The starting design is a nanobody that sits against the ferredoxin-like domain of a bacterial DAHP synthase domain-containing protein, using its CDR2 and CDR3 loops.

Target sequence: MLIVMKKGAGEEQLRQVKQYLVDHDFDFHQSTGANRTIIGVIGDTETVNCDELEAQDGVHVIFKIPEEK

Starting design: QVQLVESGGGLVQAGGSLRLSCAASGRTDSIAAMGWFRQAQGKEREFVATIILDVDFPYYTNSVKGRFTISRDDATNTVYLQMNSLKPEDTAIYYCAAANGRRKIEVAHEDSYNYWGQGTQVTVSS

Residues are numbered sequentially along each chain, not by an antibody scheme. CDR3 runs alongside the target's His60–Lys64 strand, with Arg103, Ile105 and Val107 forming backbone hydrogen bonds to it. From CDR2, Ile52, Val55, Phe57 and Tyr59 cover a nonpolar patch that includes target Ile38, Phe63, Ile65 and Pro66, while Asp54 pairs with target Arg36. Every structure and binding outcome described here is a computational prediction, not a measurement.

The first mutant combines V107T and A108W in CDR3. Val107 lies against target Phe63 and Ile65, and Ala108 against Pro66. The predicted effect is neutral, and the starting design is kept. Threonine loses valine's nonpolar contacts but adds a hydrogen bond to the target's Lys64 backbone, tryptophan spreads over Lys64 to Pro66, and binder Arg103 gains hydrogen bonds. Gains and losses may cancel.

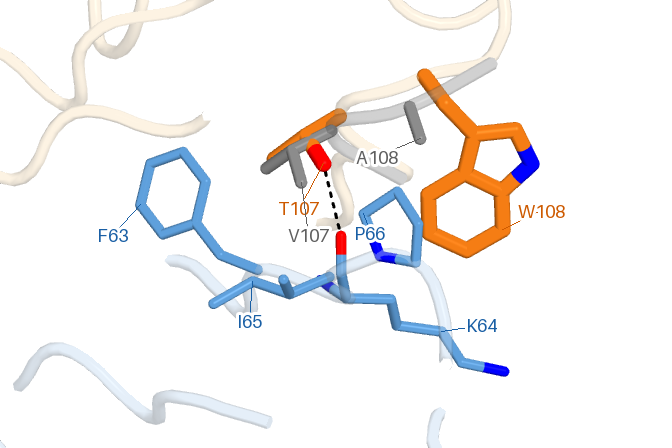
V107T and A108W beside target Phe63 to Pro66, with old side chains in gray, new ones in orange and target residues in blue. Each close-up shows one of several predicted models, with close polar atoms joined by dashes; the description keeps to bonds found in a majority of the models.

R102I replaces a CDR3 arginine that only grazes target Val61. Predicted binding is about the same. The mutant has no reliable placement on the target, so its contacts cannot be interpreted.

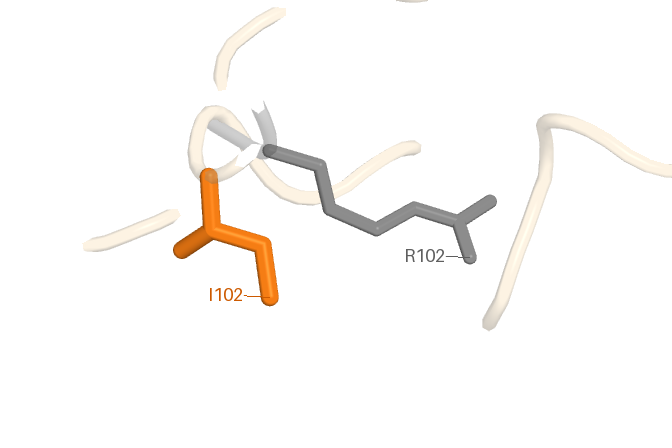
R102I, with no target residue near enough to draw.

F57H and R102E together alter Phe57, which rests on target Leu2 and Ile65, and the same peripheral arginine. The modelled interface neither improves nor deteriorates. Neither new residue holds a consistent contact, and why losing the phenylalanine's packing costs nothing is unclear.

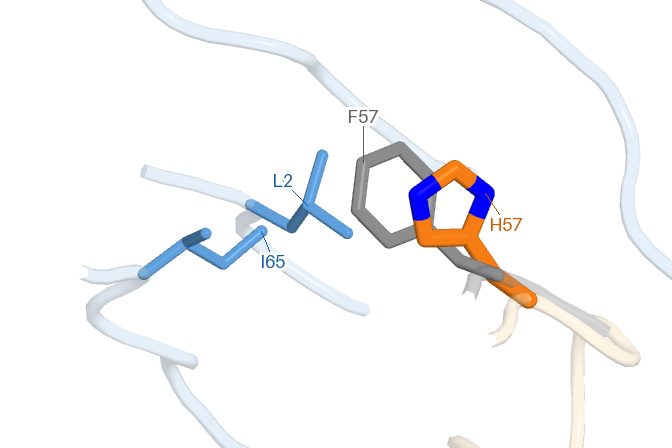
F57H with target Leu2 and Ile65.

The next mutant pairs Y59F with I105V. Tyr59 covers target Ile65 and Pro66 and hydrogen-bonds to the proline's backbone; Ile105 lies on Val61 and Phe63. Predicted binding hardly moves. The pose is too uncertain to show what removing a hydroxyl and a methyl group does.

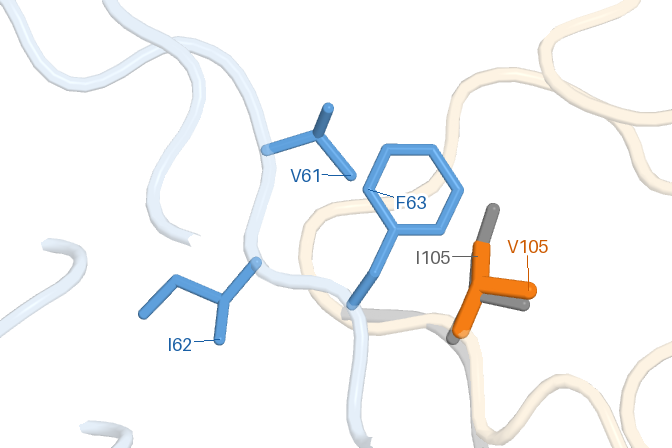
I105V with target Val61, Ile62 and Phe63.

A32Y and R103E change a CDR1 alanine at the edge of target Phe63 and an arginine lying against Glu54 of the target's helix. The pair is predicted to weaken binding and is dropped. No dependable pose emerges. Repulsion between the new glutamate and target Glu54 is plausible, but so is crowding by the tyrosine.

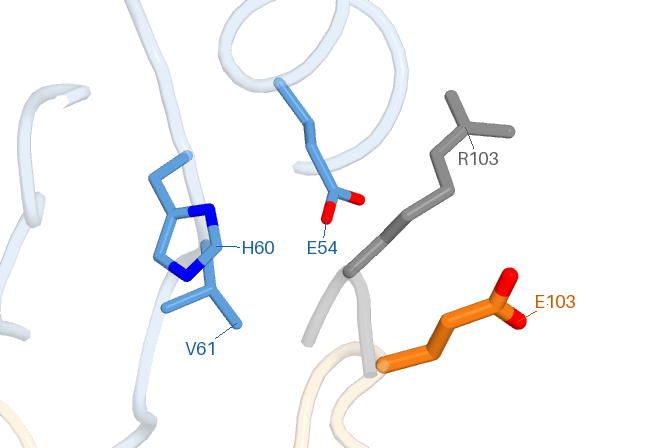
R103E with target Glu54, His60 and Val61.

Y59W enlarges the ring that covers target Ile65 and Pro66. The predicted effect is negligible. Tryptophan keeps both contacts without the hydrogen bond, suggesting that this surface accepts more than one kind of aromatic ring.

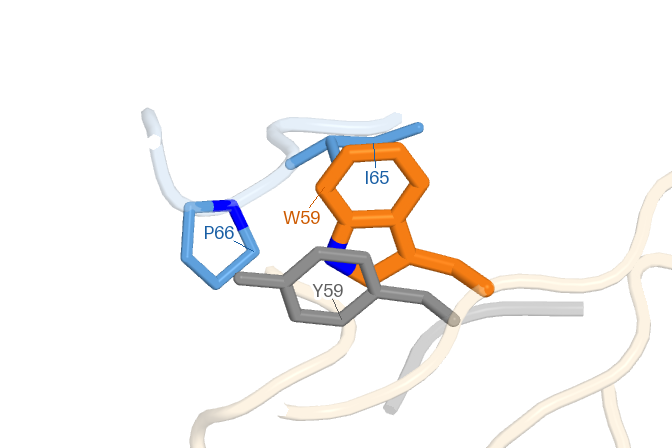
Y59W with target Ile65 and Pro66.

N100K puts a positive charge in CDR3, where Asn100 has no persistent target contact. Predicted binding stays level. The lysine finds no lasting partner either, which probably explains the indifference.

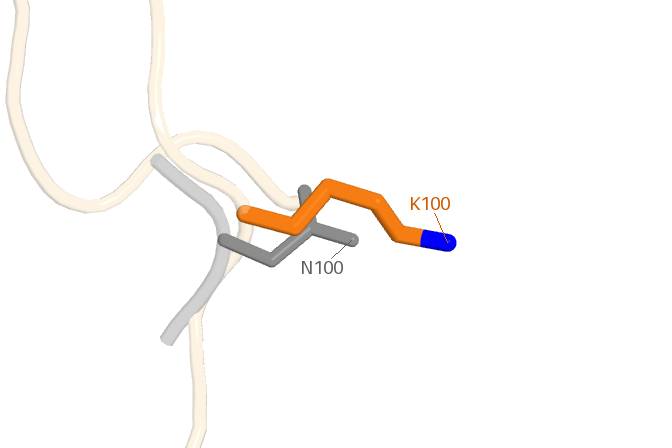
N100K, with no target residue within drawing range.

A33M lengthens a CDR1 side chain that just brushes target Phe63. The modelled interface is about as good as before. Methionine does reach the ring, but perhaps the cost of ordering its flexible chain offsets the contact.

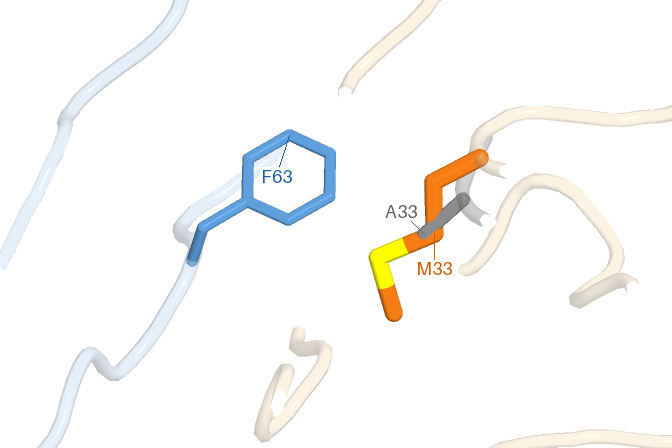
A33M with target Phe63.

Y59F on its own removes the hydroxyl from the tyrosine over target Ile65 and Pro66. It is predicted neither to boost nor to diminish binding. With the mutant's position unresolved, there is no structural explanation.

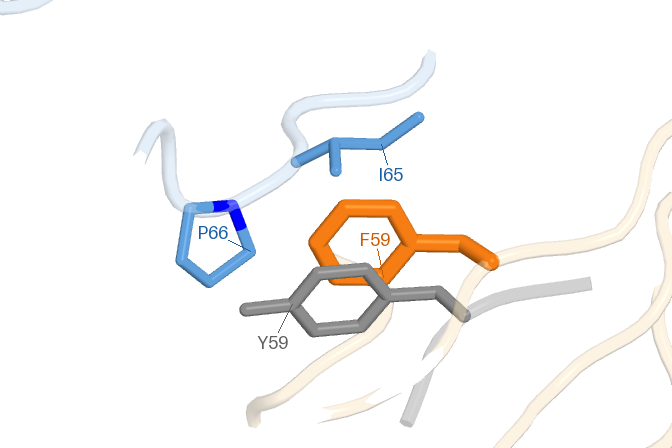
Y59F with target Ile65 and Pro66.

K104Y replaces a CDR3 lysine that leans on Cys50 in the target's helix. No appreciable change in binding is predicted. Tyrosine touches target Ile62 as well as Cys50, but the extra nonpolar contact apparently is not enough.

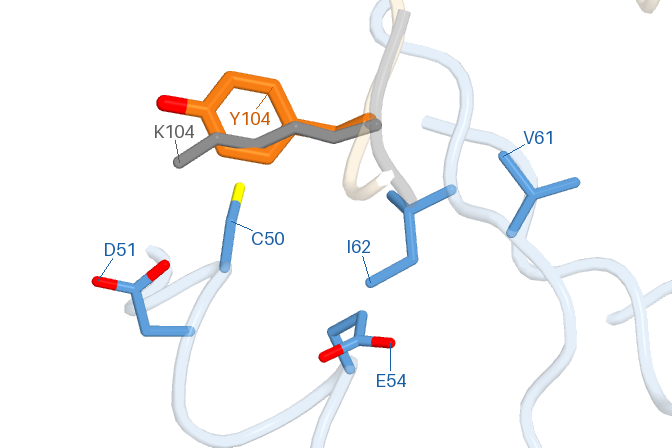
K104Y with target Cys50, Asp51, Glu54, Val61 and Ile62.

R102G removes the side chain from the residue skimming target Val61. The predicted effect is again neutral, and the starting design remains the best design so far. Glycine stays marginal, although neighbouring Arg103 gains hydrogen bonds to the backbone of target Glu54 and Val59. With isoleucine and glutamate also making little difference, the side chain at 102 seems unimportant.

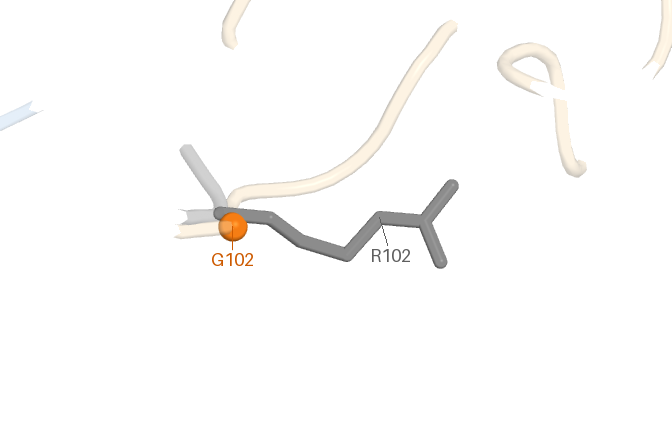
R102G, with no target residue close enough to appear.

D54E and R103G act on separate loops. Binder Asp54 forms the salt bridge with target Arg36, while Arg103 lies against target Glu54 and bonds through its backbone to Ile62. The pair is predicted to strengthen binding greatly, and this mutant becomes the best design so far.

In place of the salt bridge, the new glutamate settles along the target's Gly33–Arg36 loop, hydrogen-bonding to the backbone of Ala34, Asn35 and Arg36. Its extra methylene probably provides the reach, and exposed loop amides are good partners for a carboxylate. Gly103 keeps the bond to Ile62 and may let CDR3 sit closer, since binder Gly101 now bonds to target His60. Binder Ile52 also gains target Ile65, while Phe57 leaves Leu2. Neither replacement is tested alone, so the credit cannot be divided.

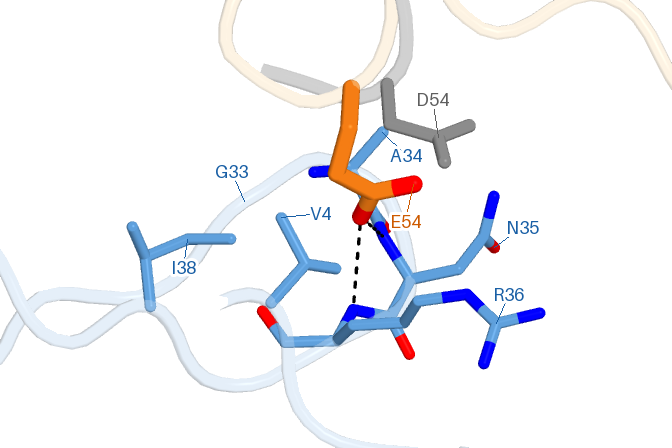
D54E with the target's Gly33–Arg36 loop, Val4 and Ile38.

F57L and G103N alter the ring on target Ile65 and the glycine bonded to Ile62. The modelled interface deteriorates, and both are discarded. Leucine scarcely reaches target Leu2 and Ile65. Asparagine keeps the backbone bond, but binder Gly101 loses its bond to His60 and binder Glu54 loses contact with Asn35. Either poorer packing or a less pliable CDR3 could be responsible.

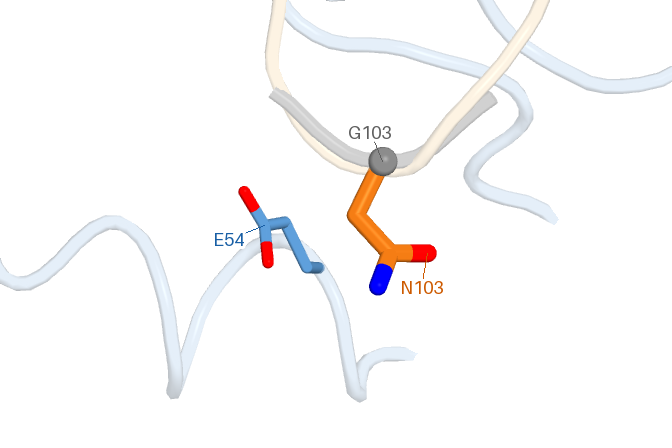
G103N with target Glu54.

E106N shortens and neutralizes a CDR3 glutamate lying against target Lys64. It is predicted to diminish binding and is not kept. Asparagine still touches the lysine, while binder Lys104 trades its own contact with Lys64 for a salt bridge to target Asp51. A negative charge beside Lys64 may help even without a defined salt bridge.

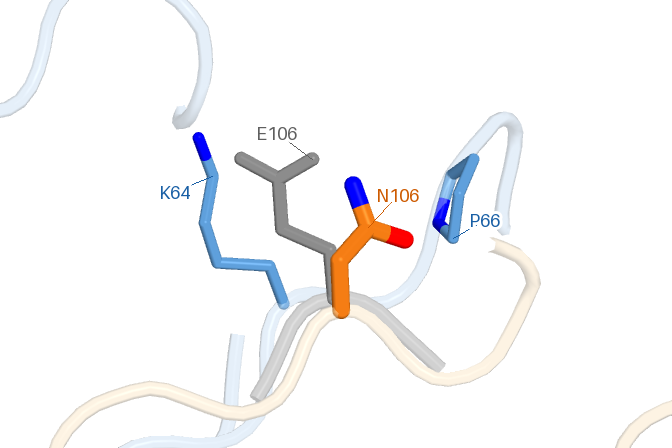
E106N with target Lys64 and Pro66.

A33I revisits the CDR1 alanine on the fringe of target Phe63. The predicted effect is positive, making this the best design so far. Isoleucine packs against the ring, while binder Ala32 loses contact with it. A branched, less flexible side chain may fill the space more economically than methionine, though that replacement was tried on the starting design and the comparison is imperfect.

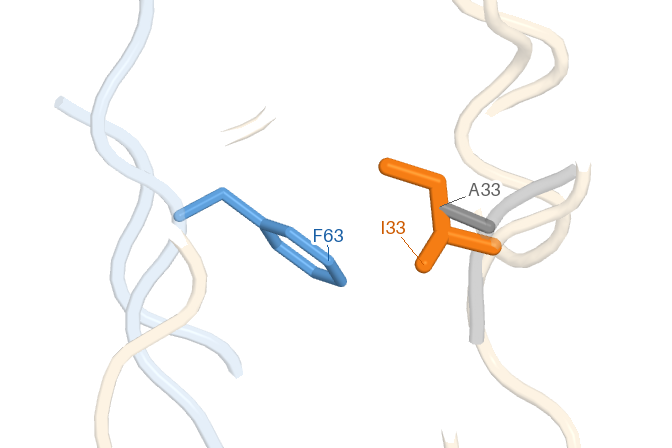
A33I with target Phe63.

G101S adds a side chain to the CDR3 glycine whose backbone bonds to target His60. It is predicted to weaken binding sharply and is rejected. Serine touches His60 but loses the bond. Binder Ala32 returns to Phe63, and binder Glu54 gives up part of its hold on the target's Gly33–Arg36 loop. The spread of these changes suggests that even a small side chain here shifts the whole nanobody.

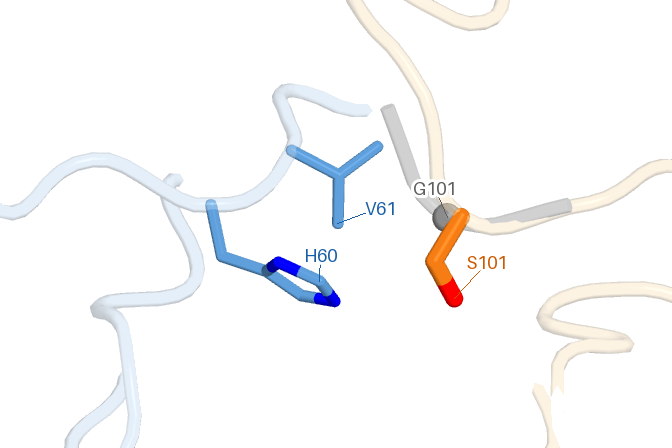
G101S with target His60 and Val61.

K104T shortens the lysine, which now rests on target Cys50 and Lys64. The modelled interface improves, and the mutant takes over as the best design so far. Threonine keeps those contacts, adds Ile62, and hydrogen-bonds to target Glu54 through both backbone and side chain, although a salt bridge from binder Lys65 to target Glu68 disappears. A compact polar residue seems to suit this junction of helix and strand: the earlier tyrosine also reached Ile62 but made no such bonds.

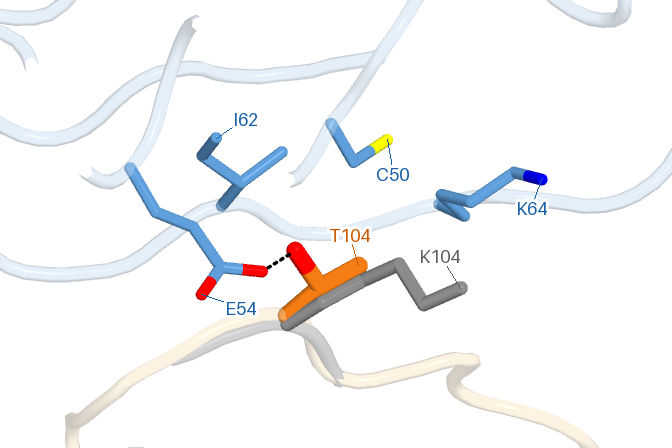
K104T with target Cys50, Glu54, Ile62 and Lys64.

Y59F is tried in this new setting, where Tyr59 covers target Ile65 and Pro66 without a hydrogen bond. Predicted binding is essentially unchanged, and tyrosine stays. Phenylalanine makes the same contacts, implying that the hydroxyl is dispensable.

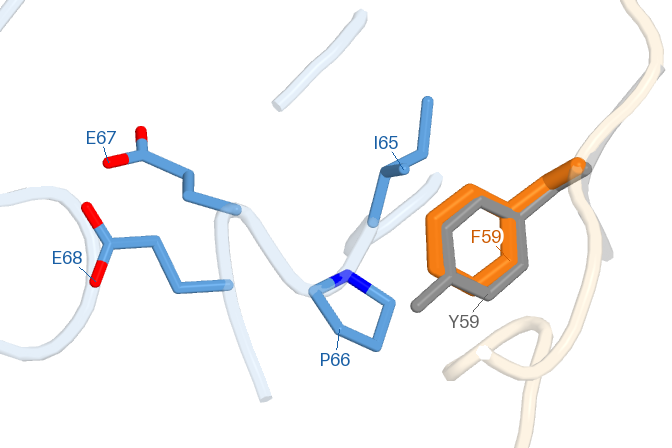
Y59F with target Ile65, Pro66, Glu67 and Glu68.

V107F enlarges the valine that sits on target Phe63 and Ile65 and pairs with the backbone of Lys64. The predicted effect is strongly negative, and valine is retained. Phenylalanine extends to target Pro66 but loses the backbone bond. Binder Phe57 regains Leu2, yet Ile52 leaves Ile65 and binder Glu54 loosens from Gly33 and Ala34. The ring probably wedges the partners apart, whereas the valine-sized threonine kept the backbone pairing.

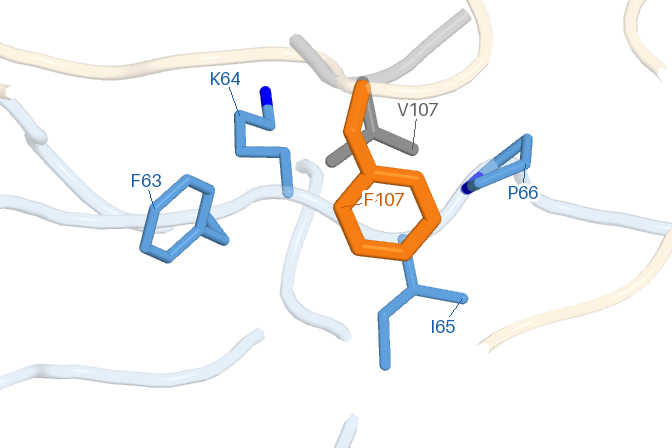
V107F with target Phe63, Lys64, Ile65 and Pro66.

The best design overall carries A33I, D54E, R103G and K104T. Its interface is modelled with confidence, and it is predicted to bind far more strongly than the starting design.

Final design: QVQLVESGGGLVQAGGSLRLSCAASGRTDSIAIMGWFRQAQGKEREFVATIILEVDFPYYTNSVKGRFTISRDDATNTVYLQMNSLKPEDTAIYYCAAANGRGTIEVAHEDSYNYWGQGTQVTVSS

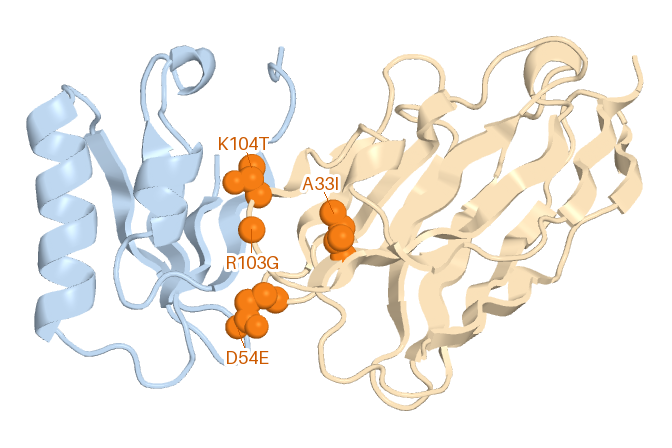
The final complex, with the target in pale blue, the binder in pale orange and the side chains that differ from the start as orange spheres.

For this target, the predictions favor a binder that pairs closely with the His60–Lys64 strand, here through the backbone of residues 101, 103, 105 and 107. Along that stretch they favor glycine at 101, probably glycine at 103, a small hydrogen-bonding threonine at 104, glutamate at 106 beside target Lys64, and compact branched residues at 105 and 107. The target's Phe63, Ile65 and Pro66 are best covered by nonpolar side chains: isoleucines at binder positions 33 and 52 and aromatic rings at 57 and 59, with Val55 on nearby target Ile38. Glutamate at binder position 54, introduced together with Gly103, appears to anchor the target's Gly33–Arg36 loop.

The side chains tried at binder positions 100 and 102 offer no predicted gain. The changes to avoid are adding a side chain at 101, placing a bulky ring at 107 and trading the glutamate at 106 for asparagine. Extra contact is not favored when it costs the backbone hydrogen bonds that align the two proteins.